Student: The target is the small subunit of bacterial 3-isopropylmalate dehydratase: MTATPAVPSESTPISGRSWKLGHDIDTDQIIPSQYLVLGSLTQMATHCLETQRTDFAAQCQPGDIVVAGRNFGCGSSREQAPVVLKTLGVGAIVALGYARIFARNAINNALPVIVLPEAEDIPDGHRLSIVLAAGVLNDLDNGRTWKFEPITGLPGKILEAGGLINYLRAEQSA

The starting nanobody, numbered sequentially along its chain, is: QVQLVESGGGLVQVGGSLRLSCVVSGSVSNIKFMGWYRQAPGKRREMVADIGMFGETEYAGSVKGRFTISRDNAKKTSYLQMNNVKPEDTGVYYCRLFASGDYWGQGTQVTVSS

Tutor: All structures and binding outcomes here are computed predictions, not assay results.

Student: How does F54Y+F98K in the binder alter its interaction with the target?

Tutor: The predicted interaction is greatly diminished. In the starting design, CDR3's F98 rests against target T46 and A57, while CDR2's F54 grazes target K86. The mutant cannot be placed reliably. Lysine's charge may suit those methyl groups poorly, though either mutation could be responsible. The start remains the incumbent.

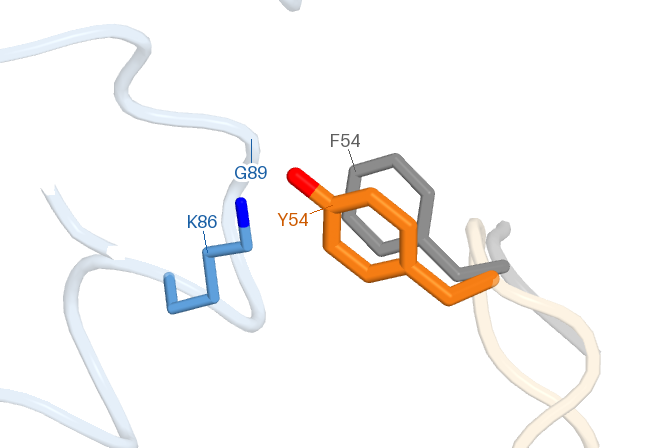
F54Y overlaid on the earlier pose near target K86 and G89, with the old side chain gray, the new one orange and target residues blue. Each close-up shows one of several predicted models, with close polar atoms joined by dashes; the text follows the consensus of the predictions, so the two can differ.

Student: With N30V+G52N, does the binder become less sticky?

Tutor: No, it is predicted to become stickier. In CDR1, V30 gives up asparagine's hydrogen bond to target Q61 but still lies against P62, whose nonpolar ring plausibly suits valine. In CDR2, N52 brushes target T87 where glycine had no lasting contact, and F54 settles against target K86. Both mutations carry forward, their contributions unresolved.

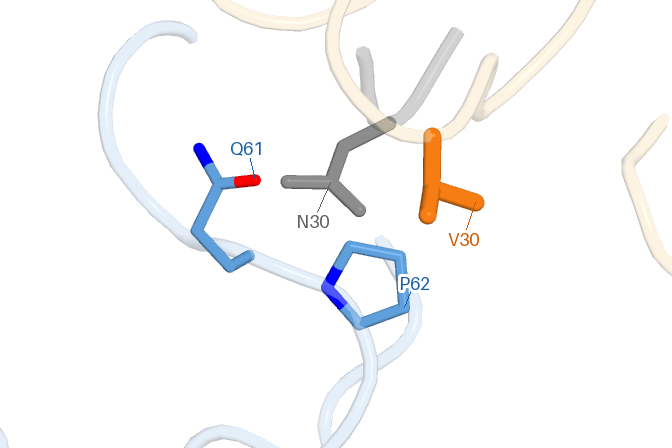
N30V beside target Q61 and P62.

Student: Is R96T+F98H an improvement over the incumbent?

Tutor: No, it is a large predicted step backward, without a dependable binding arrangement. In CDR3, R96 skims target T42, Q43 and T46, while F98 nestles among target T46, A57, A58 and L88. Smaller, more polar histidine probably fits that mostly nonpolar patch less well.

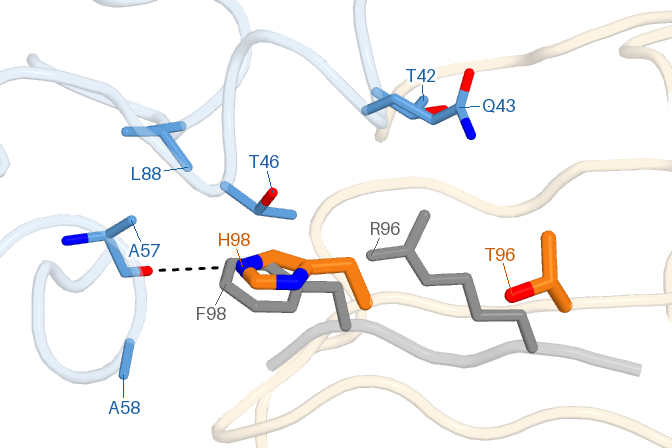
R96T+F98H with target T42, Q43, T46, A57, A58 and L88.

Student: True or false: F33S+S100I binds less tightly than the incumbent.

Tutor: True, far less tightly in the prediction, and its placement is uncertain. CDR1's F33 leans on target T42, whereas CDR3's S100 only grazes target A58, Q59 and Q61. Losing the broad ring seems the likelier cause.

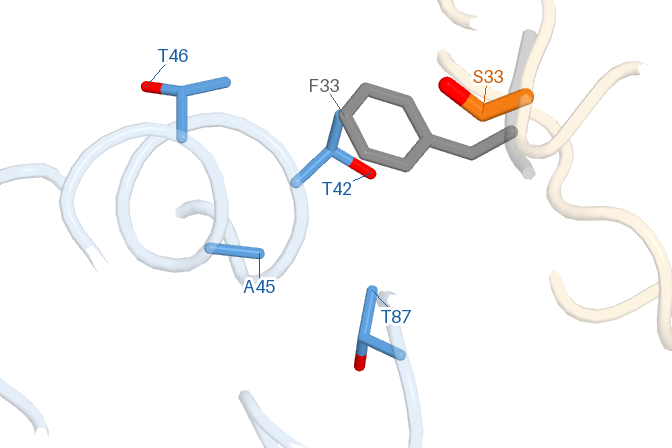
F33S near target T42, A45, T46 and T87.

Student: Does N52E+G101A hold the target more firmly?

Tutor: No, less firmly, as modelled. Binder position 52 loses its light touch on target T87, and CDR3 position 101 makes no stable contact either way. Binder K32 also parts from target L88, but these small shifts explain little.

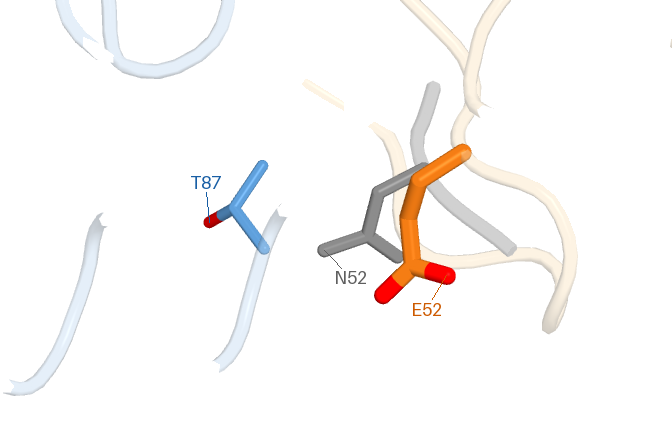
N52E beside target T87.

Student: Where does F33L+A99P stand relative to the incumbent?

Tutor: Far behind in predicted binding, with no trustworthy placement. Leucine replaces the flat ring against target T42, and proline replaces a CDR3 alanine that skims target A57 and A58. Poorer packing or a constrained loop backbone could each account for it.

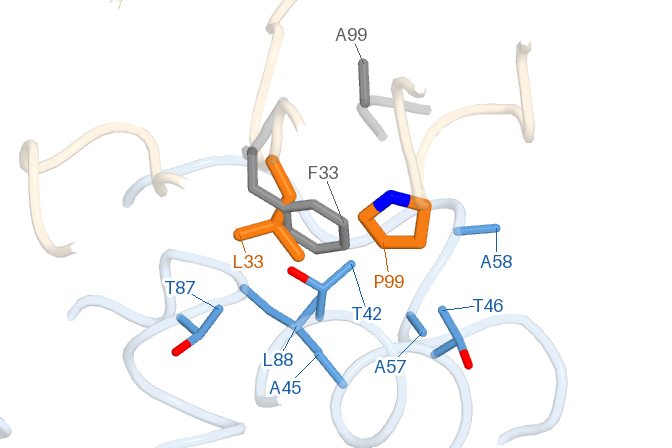
F33L+A99P with target residues including T42, A57 and A58.

Student: What does K32Y+M53K do to the interaction?

Tutor: It is expected to weaken sharply, and no clear docking emerges. CDR1's K32 hydrogen-bonds to the backbone of target A57, A58 and C60, and CDR2's M53 lies against target P62 and G89. Tyrosine cannot donate to several carbonyls as lysine's ammonium group can, and K53 brings charge to a nonpolar contact. Both may hurt.

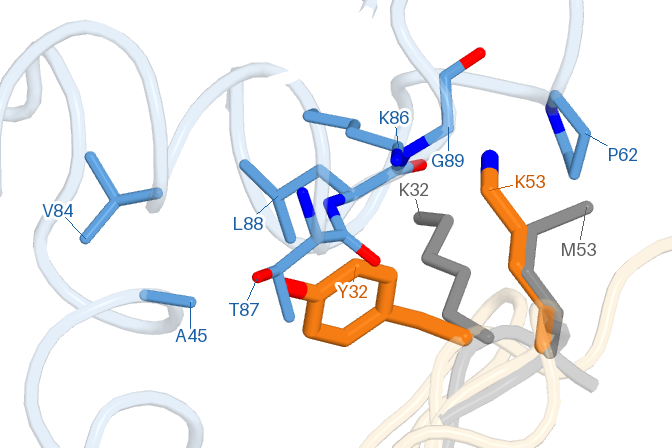
K32Y+M53K overlaid on the earlier pose, with target residues including P62, L88 and G89.

Student: Does V30N+S100T make the binder less sticky?

Tutor: No, it is computed to be about equally sticky. Binder N30 trades contact with target P62 for contact with Q61 and a hydrogen bond to C60's backbone, while binder T100 stays peripheral. Binder K32 gains packing against target C60, but binder F54 loses its packing against K86. These exchanges may cancel, and the incumbent stays.

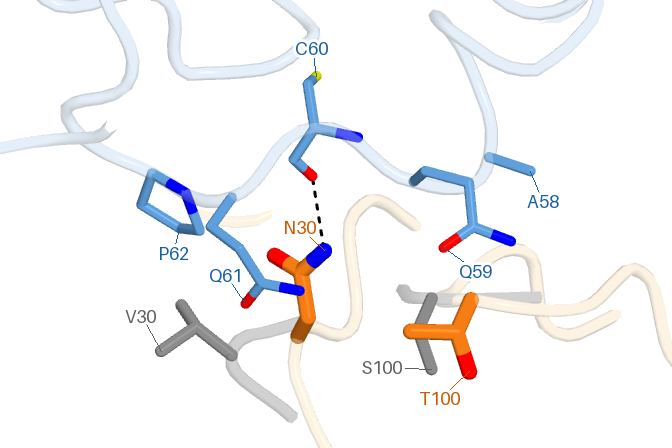
V30N+S100T beside target A58 through P62.

Student: Does E58V+G101L improve on the incumbent?

Tutor: No, predicted binding falls a long way, leaving no reliable complex. CDR2's E58 lies along target S40 and L41 and hydrogen-bonds to L41's backbone, which valine's side chain cannot do. Binder G101 has no steady contact to lose, though leucine there could disturb the loop.

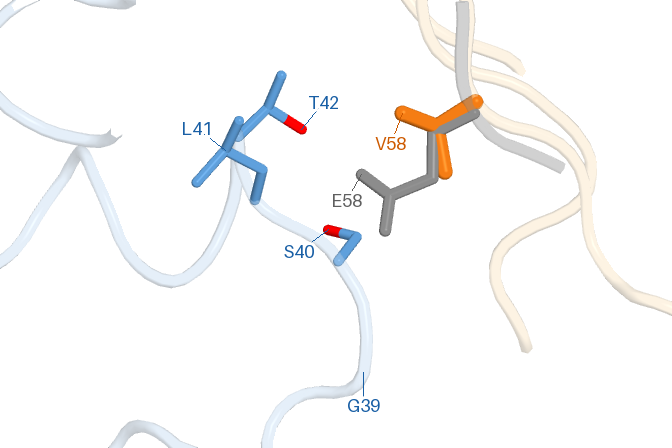
E58V near target G39, S40, L41 and T42.

Student: True or false: E58K+A99V binds less tightly.

Tutor: True, much less tightly by prediction, again without a settled placement. Target L41 begins a helix, where exposed backbone NH groups welcome a carboxylate. Lysine reverses the charge and cannot accept that hydrogen bond, which probably matters more than enlarging binder A99 beside target A57 and A58.

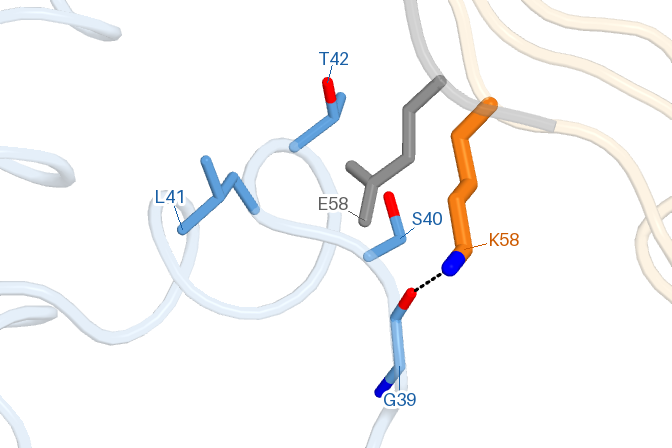
E58K near target G39, S40, L41 and T42.

Student: Is the target held more firmly with F98P+S100V?

Tutor: No, the modelled hold is less firm. Binder P98 meets target T42 instead of the patch phenylalanine covers, and V100 makes no lasting contact. Binder F33 gains target A45 and L88, and framework Y37 hydrogen-bonds to target Q43. However, binder D50 loses its hydrogen bond to target T42, and F54 its packing against target K86. The rearrangement apparently fails to compensate.

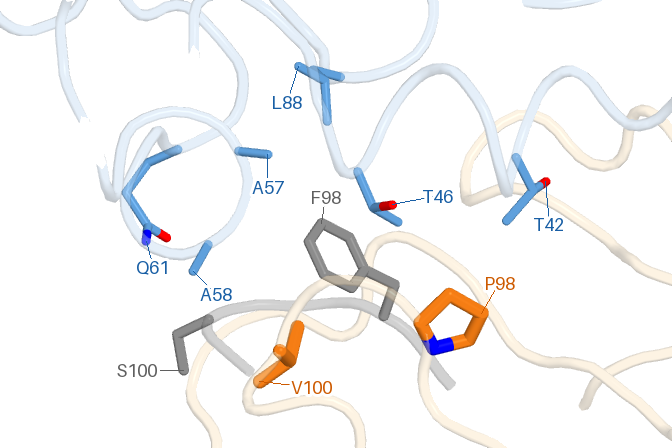
F98P+S100V with target T42, T46, A57, A58, Q61 and L88.

Student: How does S29Q+R96G compare with the incumbent?

Tutor: It falls behind in predicted binding. CDR1 position 29 loses a glancing contact with target Q61, and binder position 96 loses those with target T42, Q43 and T46. Such light contacts may add up, or glycine may loosen CDR3.

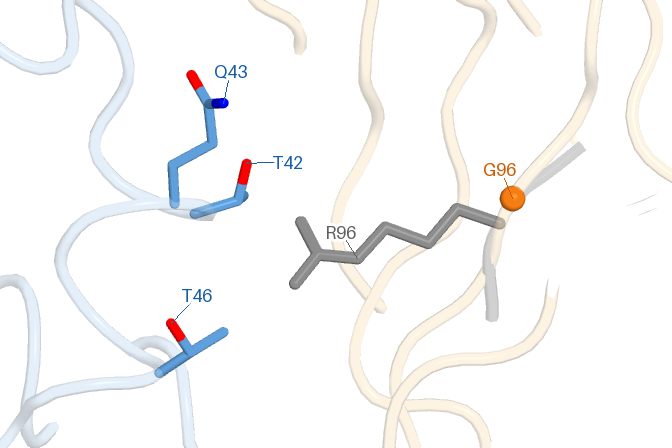
R96G beside target T42, Q43 and T46.

Student: How does M53Y+E56D alter the interaction?

Tutor: The predicted interaction is enhanced. In CDR2, Y53 keeps target P62 but lets go of G89, and the shorter D56 preserves the salt bridge to target K86. Binder F54 now reaches target G89, K32 presses against target C60, and R96 hydrogen-bonds to target T42. An aromatic ring against proline may help, but neither mutation is tested alone. Both join the incumbent.

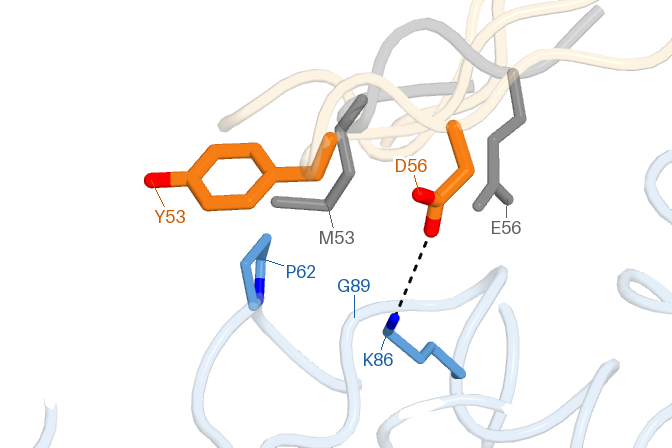
M53Y+E56D with target P62, K86 and G89.

Student: Is the binder less sticky with K32N+D50Y?

Tutor: Yes, much less sticky as computed, with no convincing docking. Asparagine is probably too short for lysine's bonds to the target backbone at A57, A58 and C60. In CDR2, bulky tyrosine may also crowd target T42, to which D50 hydrogen-bonds.

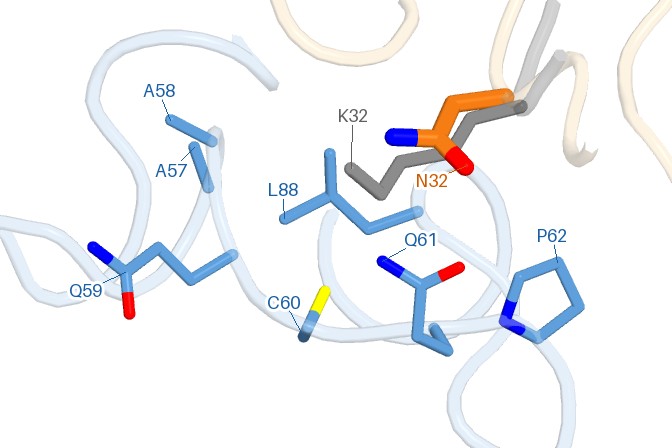
K32N overlaid on the earlier pose near target A57 through P62 and L88.

Student: Is D50G+S100N an improvement?

Tutor: No, it is a major predicted setback, and the binder's position becomes uncertain. Glycine removes the side chain that contacts and hydrogen-bonds to target T42. That looks costlier than altering binder S100, which only brushes target A58.

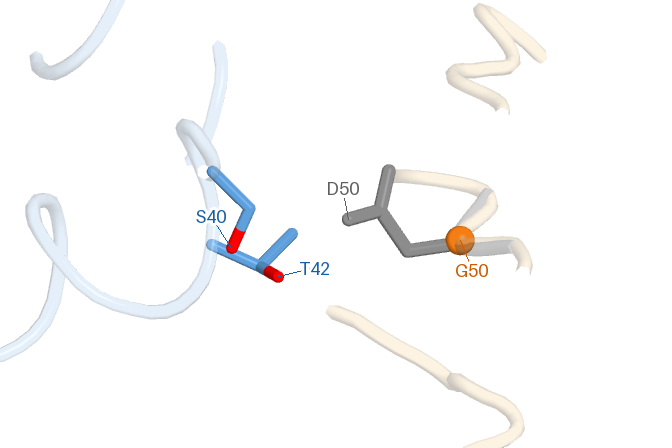
D50G overlaid on the earlier pose beside target S40 and T42.

Student: True or false: E58D+S100V binds less tightly than the incumbent.

Tutor: True, it is predicted to bind far less tightly. Binder D58 merely grazes target L41, losing the backbone hydrogen bond and the contact with S40. Binder V100 gains target Q59, but R96 loses its bond to target T42. Aspartate keeps the charge, so glutamate's extra reach appears to matter, though valine may share the blame.

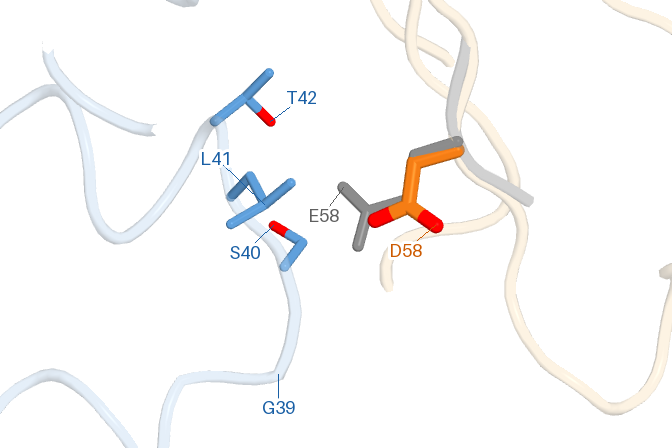
E58D near target G39, S40, L41 and T42.

Student: Does F54W+A99I leave the target bound more firmly?

Tutor: Yes, more firmly in the prediction. Binder W54 keeps target K86 and G89 and adds a hydrogen bond to K86's backbone, plausibly through the ring NH that phenylalanine lacks. Binder I99, like alanine, only skims target A57 and A58. Binder N52 and S100 settle against target T87 and A58 respectively, while Y37 leaves target Q43. Tryptophan offers the clearer explanation, but it is not isolated, and both mutations are kept.

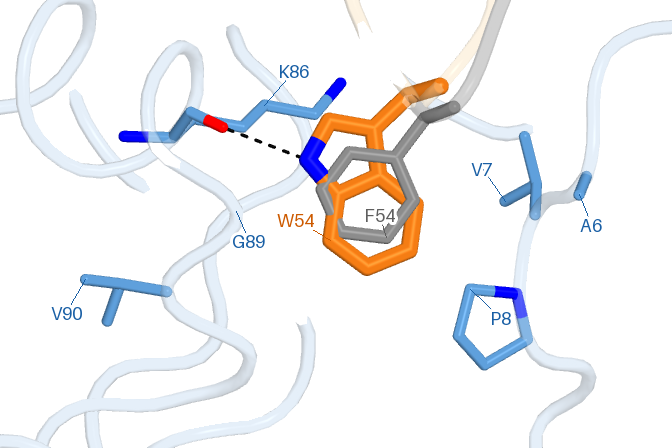
F54W with target A6, V7, P8, K86, G89 and V90.

Student: Where does K32I+R96Y stand?

Tutor: Far behind the incumbent in computed binding, with no credible placement. Isoleucine's side chain cannot bond to the backbone of target A57, A58 and C60, and tyrosine may not reproduce arginine's bond to target T42.

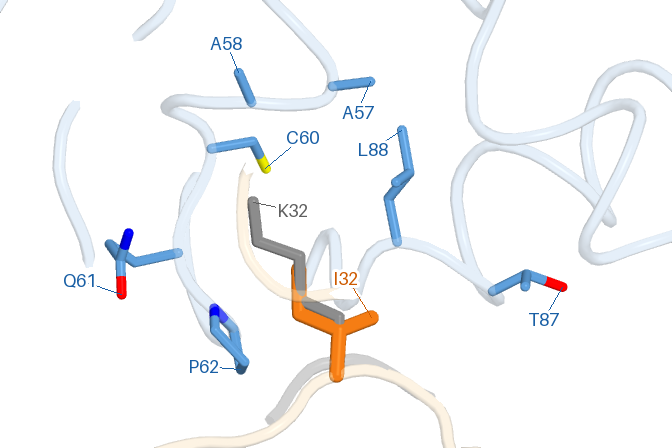
K32I overlaid on the earlier pose, with target residues including A57, A58, C60 and P62.

Student: Which design is best overall?

Tutor: The one carrying N30V+G52N+M53Y+F54W+E56D+A99I, predicted to bind far better than the start, with a confidently modelled interface: QVQLVESGGGLVQVGGSLRLSCVVSGSVSVIKFMGWYRQAPGKRREMVADINYWGDTEYAGSVKGRFTISRDNAKKTSYLQMNNVKPEDTGVYYCRLFISGDYWGQGTQVTVSS

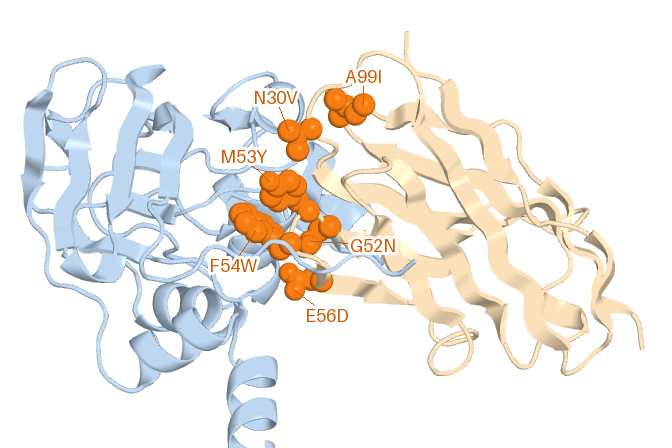
The final complex, with the target pale blue, the binder pale orange and side chains that differ from the start as orange spheres.

Student: What does this target want from a binder?

Tutor: The predictions favor polar side chains that reach its backbone: lysine at binder position 32 for target A57, A58 and C60, and glutamate at 58 for target L41. They also favor binder D50 and R96 hydrogen-bonding to target T42, and an acid at 56 opposite target K86.

Around those anchors they favor aromatic rings on the binder: F33 against target T42 and T87, F98 against T46 and A57, Y53 against P62, and W54 against K86 and G89. Binder position 30 appears to accept valine or asparagine, and 99 has room for isoleucine.

Because the mutations come in pairs, individual roles remain inferences. Still, the predictions argue against replacing binder K32, D50 or R96, shortening E58 or removing its negative charge, and giving up phenylalanine at 33 or 98.